# Tuning a minibinder against an IS150 InsJ-like helix-turn-helix protein

The target is a bacterial insertion element IS150 InsJ-like helix-turn-helix domain-containing protein: MPPNERKRSKTDVLAEDGTLNPTPSNVLDAKFQEGGFFDPHDAVQVKYEMLRRVSVEKASITQISDEYGVSRPTFYQARADFEQGGIAGLVPRKRGPHGPHKIQGEVLAFLKLQHTPGEPLRARELAKLVRKEFGLDVHPRTIERAFGVKKTVE

The starting design is an 87-residue minibinder: SMKEILKEYLRDDGPDDIDMADVAEFLVYYGGLTFEEAKEAYREVGIPITKERLKELLEFLKEMRSQEDTPAARAAIRGARREIRRR

The predicted pose of the binder on its target:
């Protein structure tokens, strides 16, 4: 986190962390609509509760996926992530809606800090660091382009 | 692995409830799953993929590519077309 802080909304923090649910109105479970403890904007909260209802309450995967506004593949991925890493496993490894075809802002600054000028660009390792730090899947070629490394398309 | 996650999906709802839009999502939006691995998942679970289901899958893959043209979408489309031709 940069040291330059000012008061930010929870939604701003969720978006920066990649845990913002872009479609909170699709979470139809009433407890998420009451404005209290259950926040439909928090994708981790939403995923945890959908998994809990299937596992503990024996709810139908199809019904819960529909009720919580996620696809069934997303449900199965979330369950695997939770089984492997617990609640922390639900923190995103997000592939954003726009994809990683352009690297800007904080990501670019981070990459410049990790790369030593004068050494070969280690794009695959940098892509792993971007995934770890920002939850973004970035193709190594995208990183090469950001640093000005040329490649013939054909 | 994504193949094992797909197998879990295929087992949980049985063949009557398999949605080709979901299979397309597995192929395009989740890394590590190729069309050949998806075929293997179906085979290992014991669920056939009919020519009609492959055509359904191809239509969803084309729609996904029209929304976002990715290498994964192109590869999945190539795999589906090749398999349809074999049938």
């Amino acid at each position: 986190m940069p040291p330059n802080e000012r008061k930010r909304s929870k939604t701003d923090v969720l978006a920066e962390d990649g845990t913002l649910n872009p479609t909170p109105s699709n979470v139809l479970d009433a407890k998420f609509q009451e404005g209290g403890f259950f926040d439909p904007h928090d994708a981790v909260q939403v995923k945890y509760e959908m998994l809990r209802r299937v596992s503990v309450e024996k709810a139908s995967i199809t019904q819960i996926s529909d009720e919580y506004g996620v696809s069934r593949p997303t449900f199965y991925q979330a369950r695997a992530d939770f089984e492997q890493g617990g609640i922390a496993g639900l923190v995103p490894r997000k592939r954003g809606p726009h994809g990683p075809h352009k690297i800007q802002g904080e990501v670019l600054a981070f990459l410049k800090l990790q790369h030593t000028p004068g050494e070969p660009l280690r794009a695959r390792e940098l892509a792993k660091l971007v995934r770890k730090e920002f939850g973004l899947d970035v193709h190594p070629r995208t990183i090469e382009r950001a640093f000005g490394v040329k490649k013939t398309v054909e | 692995s994504m193949k094992e996650i797909l197998k879990e999906y295929l087992r949980d709802d049985g063949p009557d409830d398999i949605d080709m839009a979901d299979v397309a999502e597995f192929l395009v939006y989740y890394g590590g799953l190729t069309f050949e691995e998806a075929k293997e998942a179906y085979r290992e679970v014991g669920i056939p993929i009919t020519k009609e289901r492959l055509k359904e899958l191809l239509e969803f893959l084309k729609e996904m590519r029209s929304q976002e043209d990715t290498p994964a979408a192109r590869a999945a489309i190539r795999g589906a077309r090749r398999e349809i031709r074999r049938r």

The site centers on a target helix, where Pro73, Tyr76 and Ala80 offer packing surface among polar residues and the positive charges of Arg72 and Arg79. The binder's first helix lies against target Tyr76, and its second covers Pro73. All structures and binding effects here are computed estimates, untested by experiment. Each variant is compared with the parent sequence, meaning the best design so far.

## 1. E8W

E8W scores far below the parent sequence. Binder Glu8, in helix 1, rests against target Tyr76 and forms a salt bridge with Arg79; with tryptophan, no reliable binding pose emerges. The charge is lost, but the larger problem may be fitting a bulky indole here.

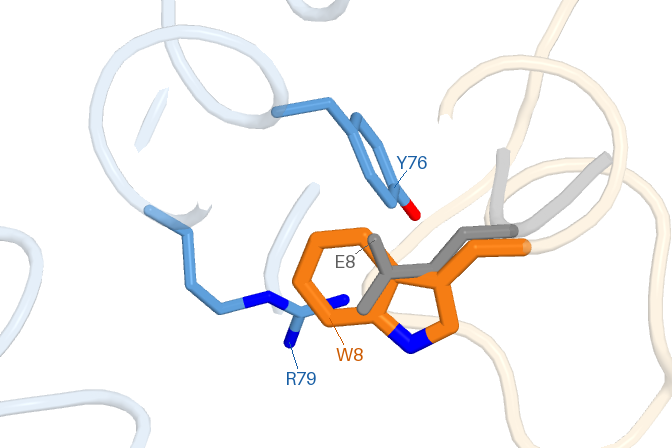
E8W overlaid on the parent pose near target Tyr76 and Arg79, with the old side chain gray, the new one orange and target residues blue. Throughout, dashed lines are the polar contacts of just the one model drawn; the discussion ignores those that don't recur across predictions.

## 2. E8W + D22S

Pairing E8W with D22S also scores far below the parent, again without a dependable pose. Serine removes the helix 2 carboxylate that pairs with target Arg72. Since E8W is already so damaging alone, the effect of D22S cannot be read.

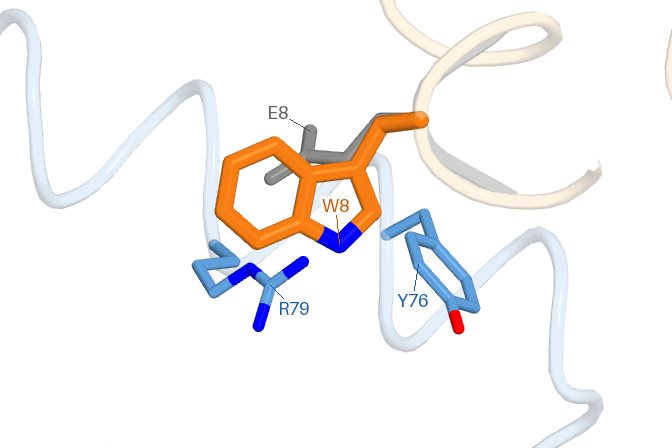
E8W from this pair, overlaid on the parent pose beside target Tyr76 and Arg79.

## 3. M2Q

M2Q scores far above the parent and is carried forward. Binder Met2, in helix 1, only grazes target Gln77, whereas glutamine hydrogen-bonds to it. An amide plausibly suits this polar neighbor better than a thioether does. The binder also shifts, bringing its Glu68 against target Pro97, which may contribute.

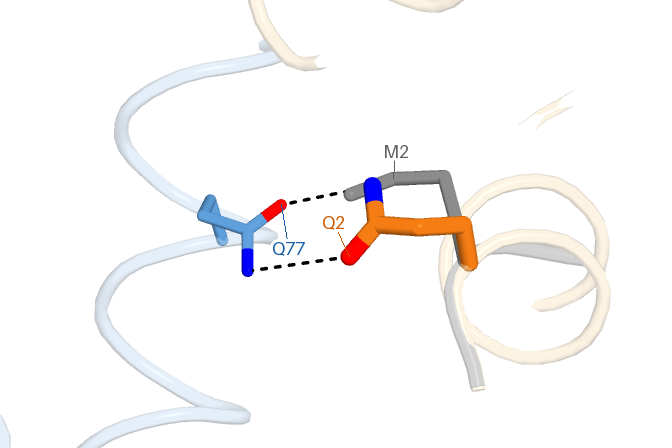
M2Q beside target Gln77, with the old binder overlaid on the new pose.

## 4. D12E + D13E

D12E + D13E scores above the parent sequence and replaces it. Both helix 1 acids grow by a methylene. Binder Glu12 trades a hydrogen bond to target Tyr76 for a salt bridge with Arg79. Binder Glu13 keeps the bridge to target Arg72, adds packing against Arg72 and Tyr76, and hydrogen-bonds to Tyr76.

In the adjusted pose, binder Tyr9, Asp22 and the Asp17 backbone also gain polar contacts with target Arg72. Extra reach probably helps, though neither change is isolated.

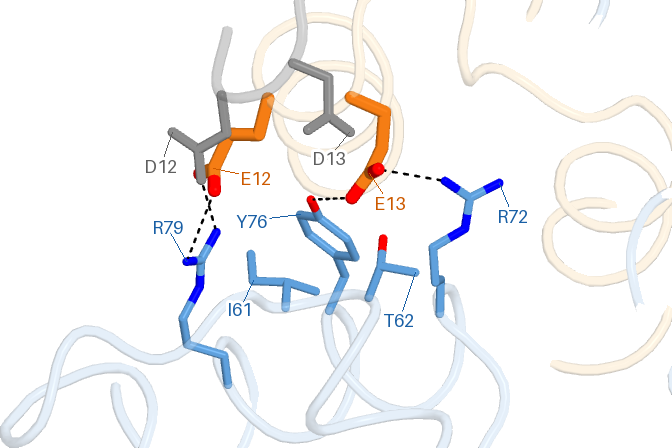
D12E + D13E with target Thr62, Arg72, Tyr76 and Arg79.

## 5. E25W + F26I

With E25W + F26I, the design scores far below the parent. In helix 2, binder Glu25 hydrogen-bonds to target Ser71 and Thr74, and both it and binder Phe26 sit against target Pro73. The variant has no convincing pose. Lost hydrogen bonding, added bulk or removal of the ring against proline could each be responsible.

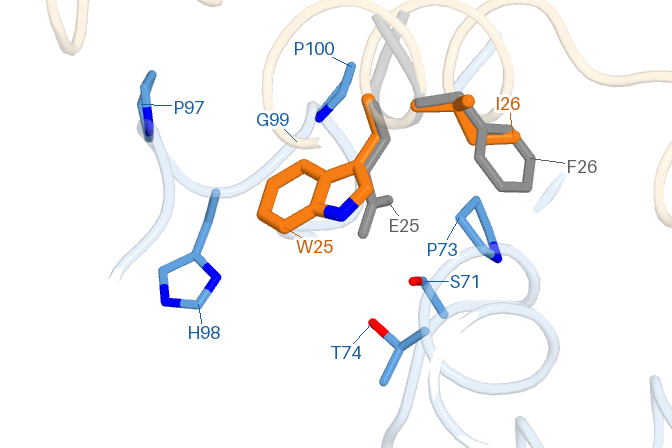
E25W + F26I overlaid on the parent pose near target Ser71, Pro73 and Thr74.

## 6. Y29F + Q67Y

Y29F + Q67Y scores about level with the parent, which stays. Neither original residue touches the target consistently. Binder Phe29, in helix 2, now meets target Pro97, while binder Tyr67, in helix 4, meets target Gly99 and Pro100. This extra packing outside the main site brings no clear predicted benefit.

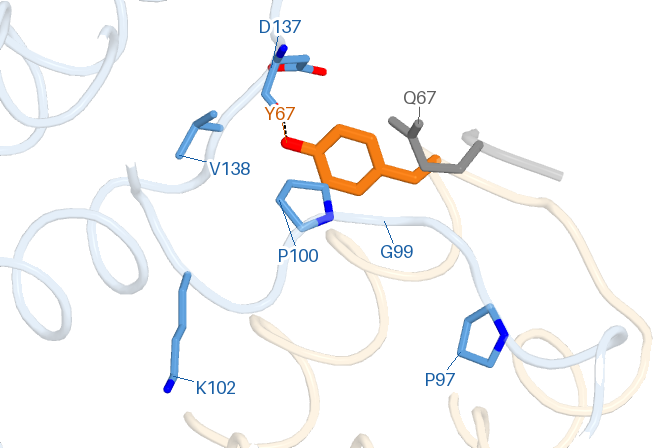
Q67Y near target Pro97, Gly99 and Pro100.

## 7. P15V

P15V leaves the score essentially unchanged and is not kept. The pose moves, but neither proline nor valine in this binder loop makes lasting contact with the target, which may explain the indifference.

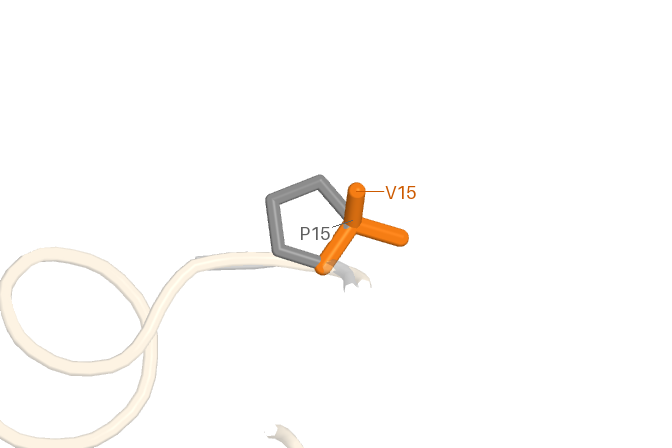
P15V with the old binder overlaid on the new pose and no target residue near enough to draw.

## 8. E13Q + Y30L

E13Q + Y30L scores above the parent, and both changes are kept. Binder Gln13 gives up the salt bridge but hydrogen-bonds to target Thr62, Arg72 and Tyr76, as an amide can both donate and accept. Binder Glu12 also gains a hydrogen bond to target Tyr76.

In helix 2, binder Leu30 still covers target Pro73 while losing tyrosine's contacts with Thr74 and Gln77. The gain could come from either change or from the accompanying shift in pose.

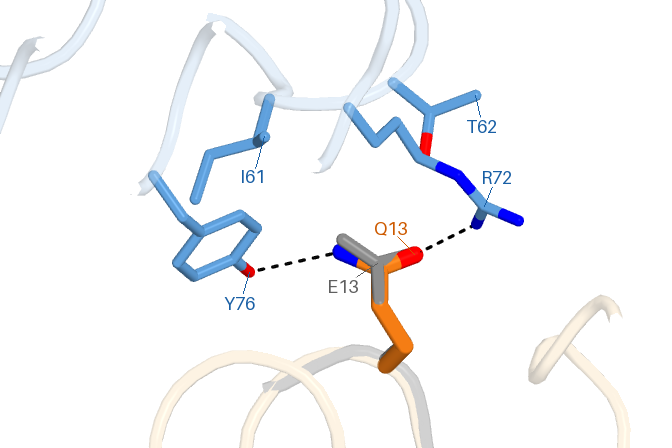
E13Q among target Ile61, Thr62, Arg72 and Tyr76, with the old binder overlaid on the new pose.

## 9. G32P

G32P scores on a par with the parent and is left out. Binder Gly32, in a loop, just brushes target Gly105, and proline holds no stable contact. The loop seems to tolerate a stiffer residue without profiting from it.

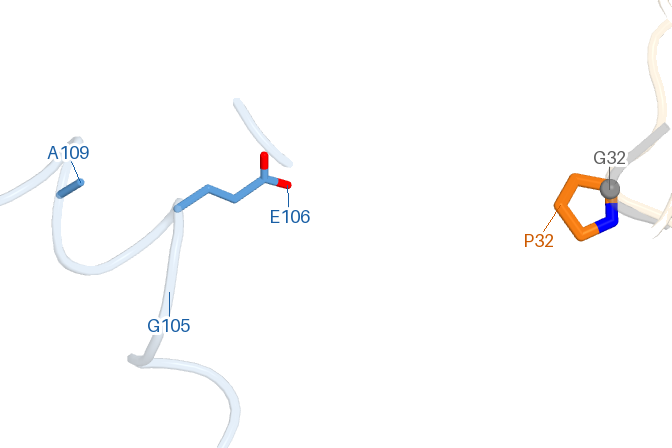
G32P near target Gly105, Glu106 and Ala109.

## 10. E8A + Q13E

E8A + Q13E roughly ties with the parent, which remains in place. Binder Ala8 still touches target Tyr76 but cannot pair with Arg79. Binder Glu13 restores the salt bridge to target Arg72, while binder Glu12 loses its hydrogen bond to target Tyr76. Opposing effects may cancel, but the acid at position 8 looks dispensable here, pointing to size as tryptophan's problem.

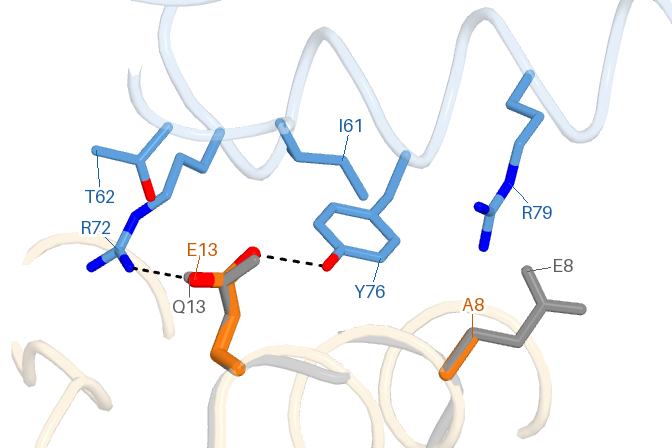
E8A + Q13E near target Thr62, Arg72, Tyr76 and Arg79, with the old binder overlaid on the new pose.

## 11. Y9R + T34F

The Y9R + T34F variant scores far below the parent and finds no trustworthy pose. Binder Tyr9, in helix 1, lies against target Arg72 and Tyr76 and hydrogen-bonds to Arg72, so arginine would put like charges together. That is a plausible cause, but phenylalanine might also crowd the spot where binder loop residue Thr34 meets target Ala109.

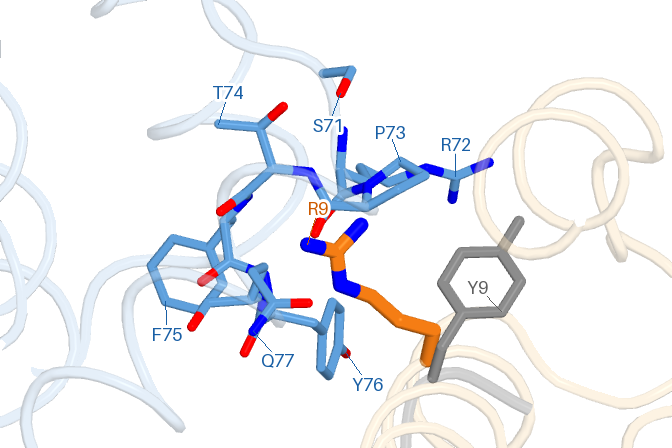
Y9R overlaid on the parent pose near target Arg72, Pro73 and Tyr76.

## 12. E37D

E37D scores much like the parent and is not adopted. It shortens an acid in binder helix 3 while preserving the charge, and neither version steadily engages the target.

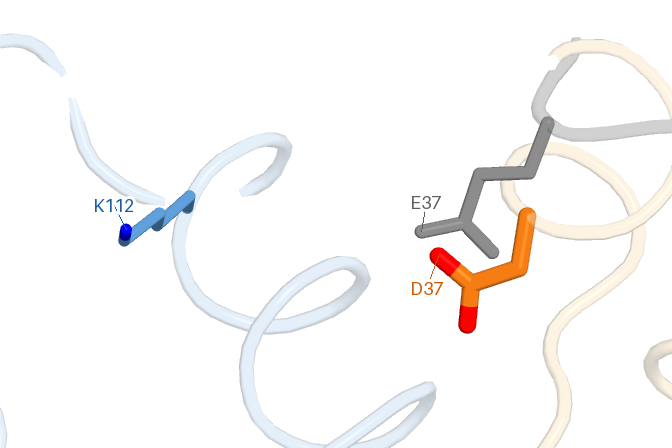
E37D near target Lys112.

## 13. Q13M + P71K

Together, Q13M + P71K score about even with the parent, so neither is retained. Binder Met13 lies against target Arg72 and Tyr76 without glutamine's hydrogen bonds. In helix 5, binder Lys71 loses proline's contact with target Glu133 and forms no lasting salt bridge, despite its opposite charge.

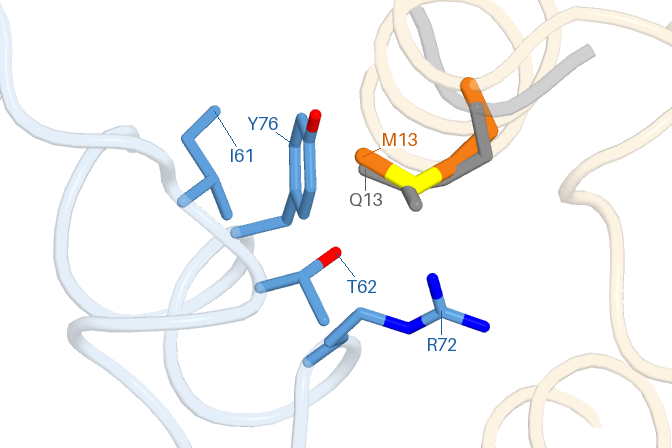
Q13M with target Ile61, Thr62, Arg72 and Tyr76.

## 14. E8D + Q13I

E8D + Q13I scores close to the parent and does not displace it. Binder Asp8, though shorter, keeps the contact with target Tyr76 and the bridge to Arg79. Binder Ile13 offers only packing, against target Arg72 and Tyr76, and binder Tyr9 loses its hold on that arginine at no evident net cost.

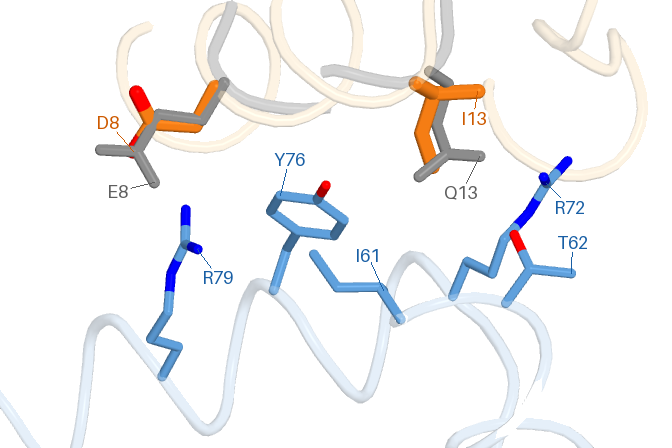
E8D + Q13I near target Thr62, Arg72, Tyr76 and Arg79.

## 15. D19L

D19L scores far below the parent. Binder Asp19, in a loop, only skims target Arg72, yet with leucine the binder docks differently, placing that side chain against target Lys10, Val13 and Leu14. The original contact hardly explains so large a drop. An exposed hydrophobic residue may favor a competing pose.

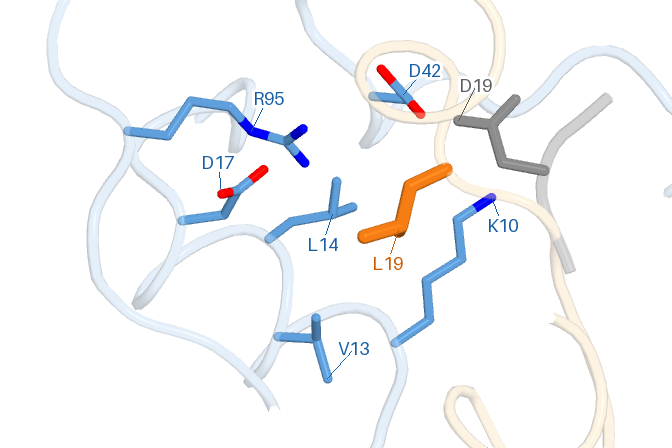
D19L near target Lys10, Val13 and Leu14, with the old binder overlaid on the new pose.

## 16. Q13I

On its own, Q13I scores about the same as the parent and is not carried forward. Glutamine's hydrogen bonds disappear, as does the one from binder Tyr9 to target Arg72. Isoleucine's packing against target Arg72 and Tyr76 apparently serves about as well.

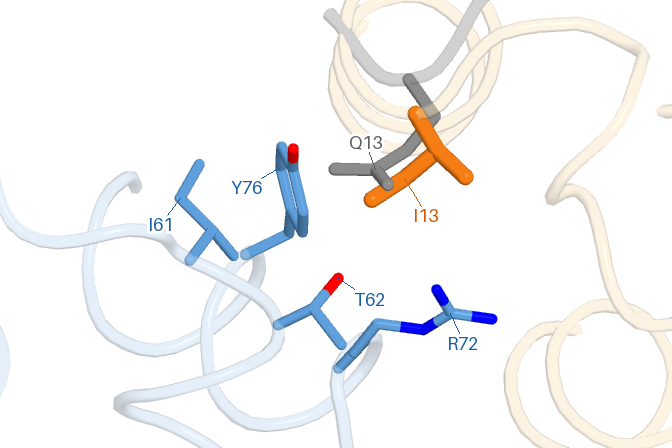
Q13I with target Ile61, Thr62, Arg72 and Tyr76.

## The best design and what the target favors

Variant 8 is the best overall and scores far above the start, with a confidently predicted interface. Its net changes are M2Q + D12E + D13Q + Y30L.

Its sequence is: SQKEILKEYLREQGPDDIDMADVAEFLVYLGGLTFEEAKEAYREVGIPITKERLKELLEFLKEMRSQEDTPAARAAIRGARREIRRR

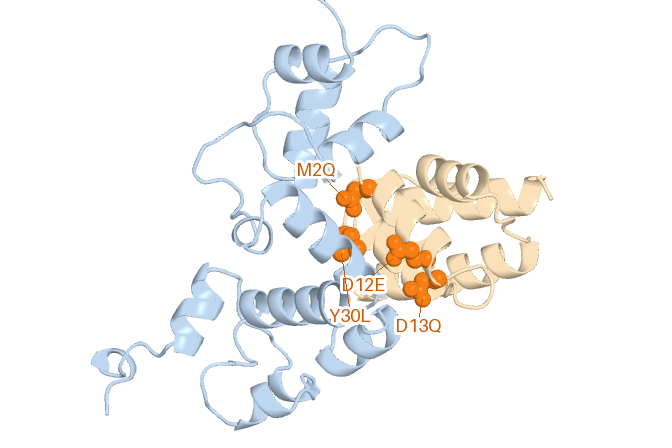
The final complex, with the target pale blue, the binder pale orange and side chains that differ from the start as orange spheres.

In binder helix 1, the predictions favor a hydrogen-bonding glutamine at position 2 facing target Gln77, the clearest single gain. Binder Ile5 and Tyr9 supply nonpolar and aromatic surface against target Tyr76, and binder Glu12 reaches target Arg79. Position 13 seems to need a side chain that packs against target Arg72, whether polar or hydrophobic. Position 8 accepts an acid or alanine in the combinations tried.

In helix 2, the favored design has acids at positions 22 and 25, the first for target Arg72 and the second for Ser71 and Thr74. Hydrophobic binder residues Phe26 and Leu30 cover target Pro73.

The predictions argue against tryptophan at position 8 and leucine at 19. They also disfavor Y9R + T34F and E25W + F26I, though the blame within each pair is unresolved. The other changes tried away from the main site add little to predicted binding.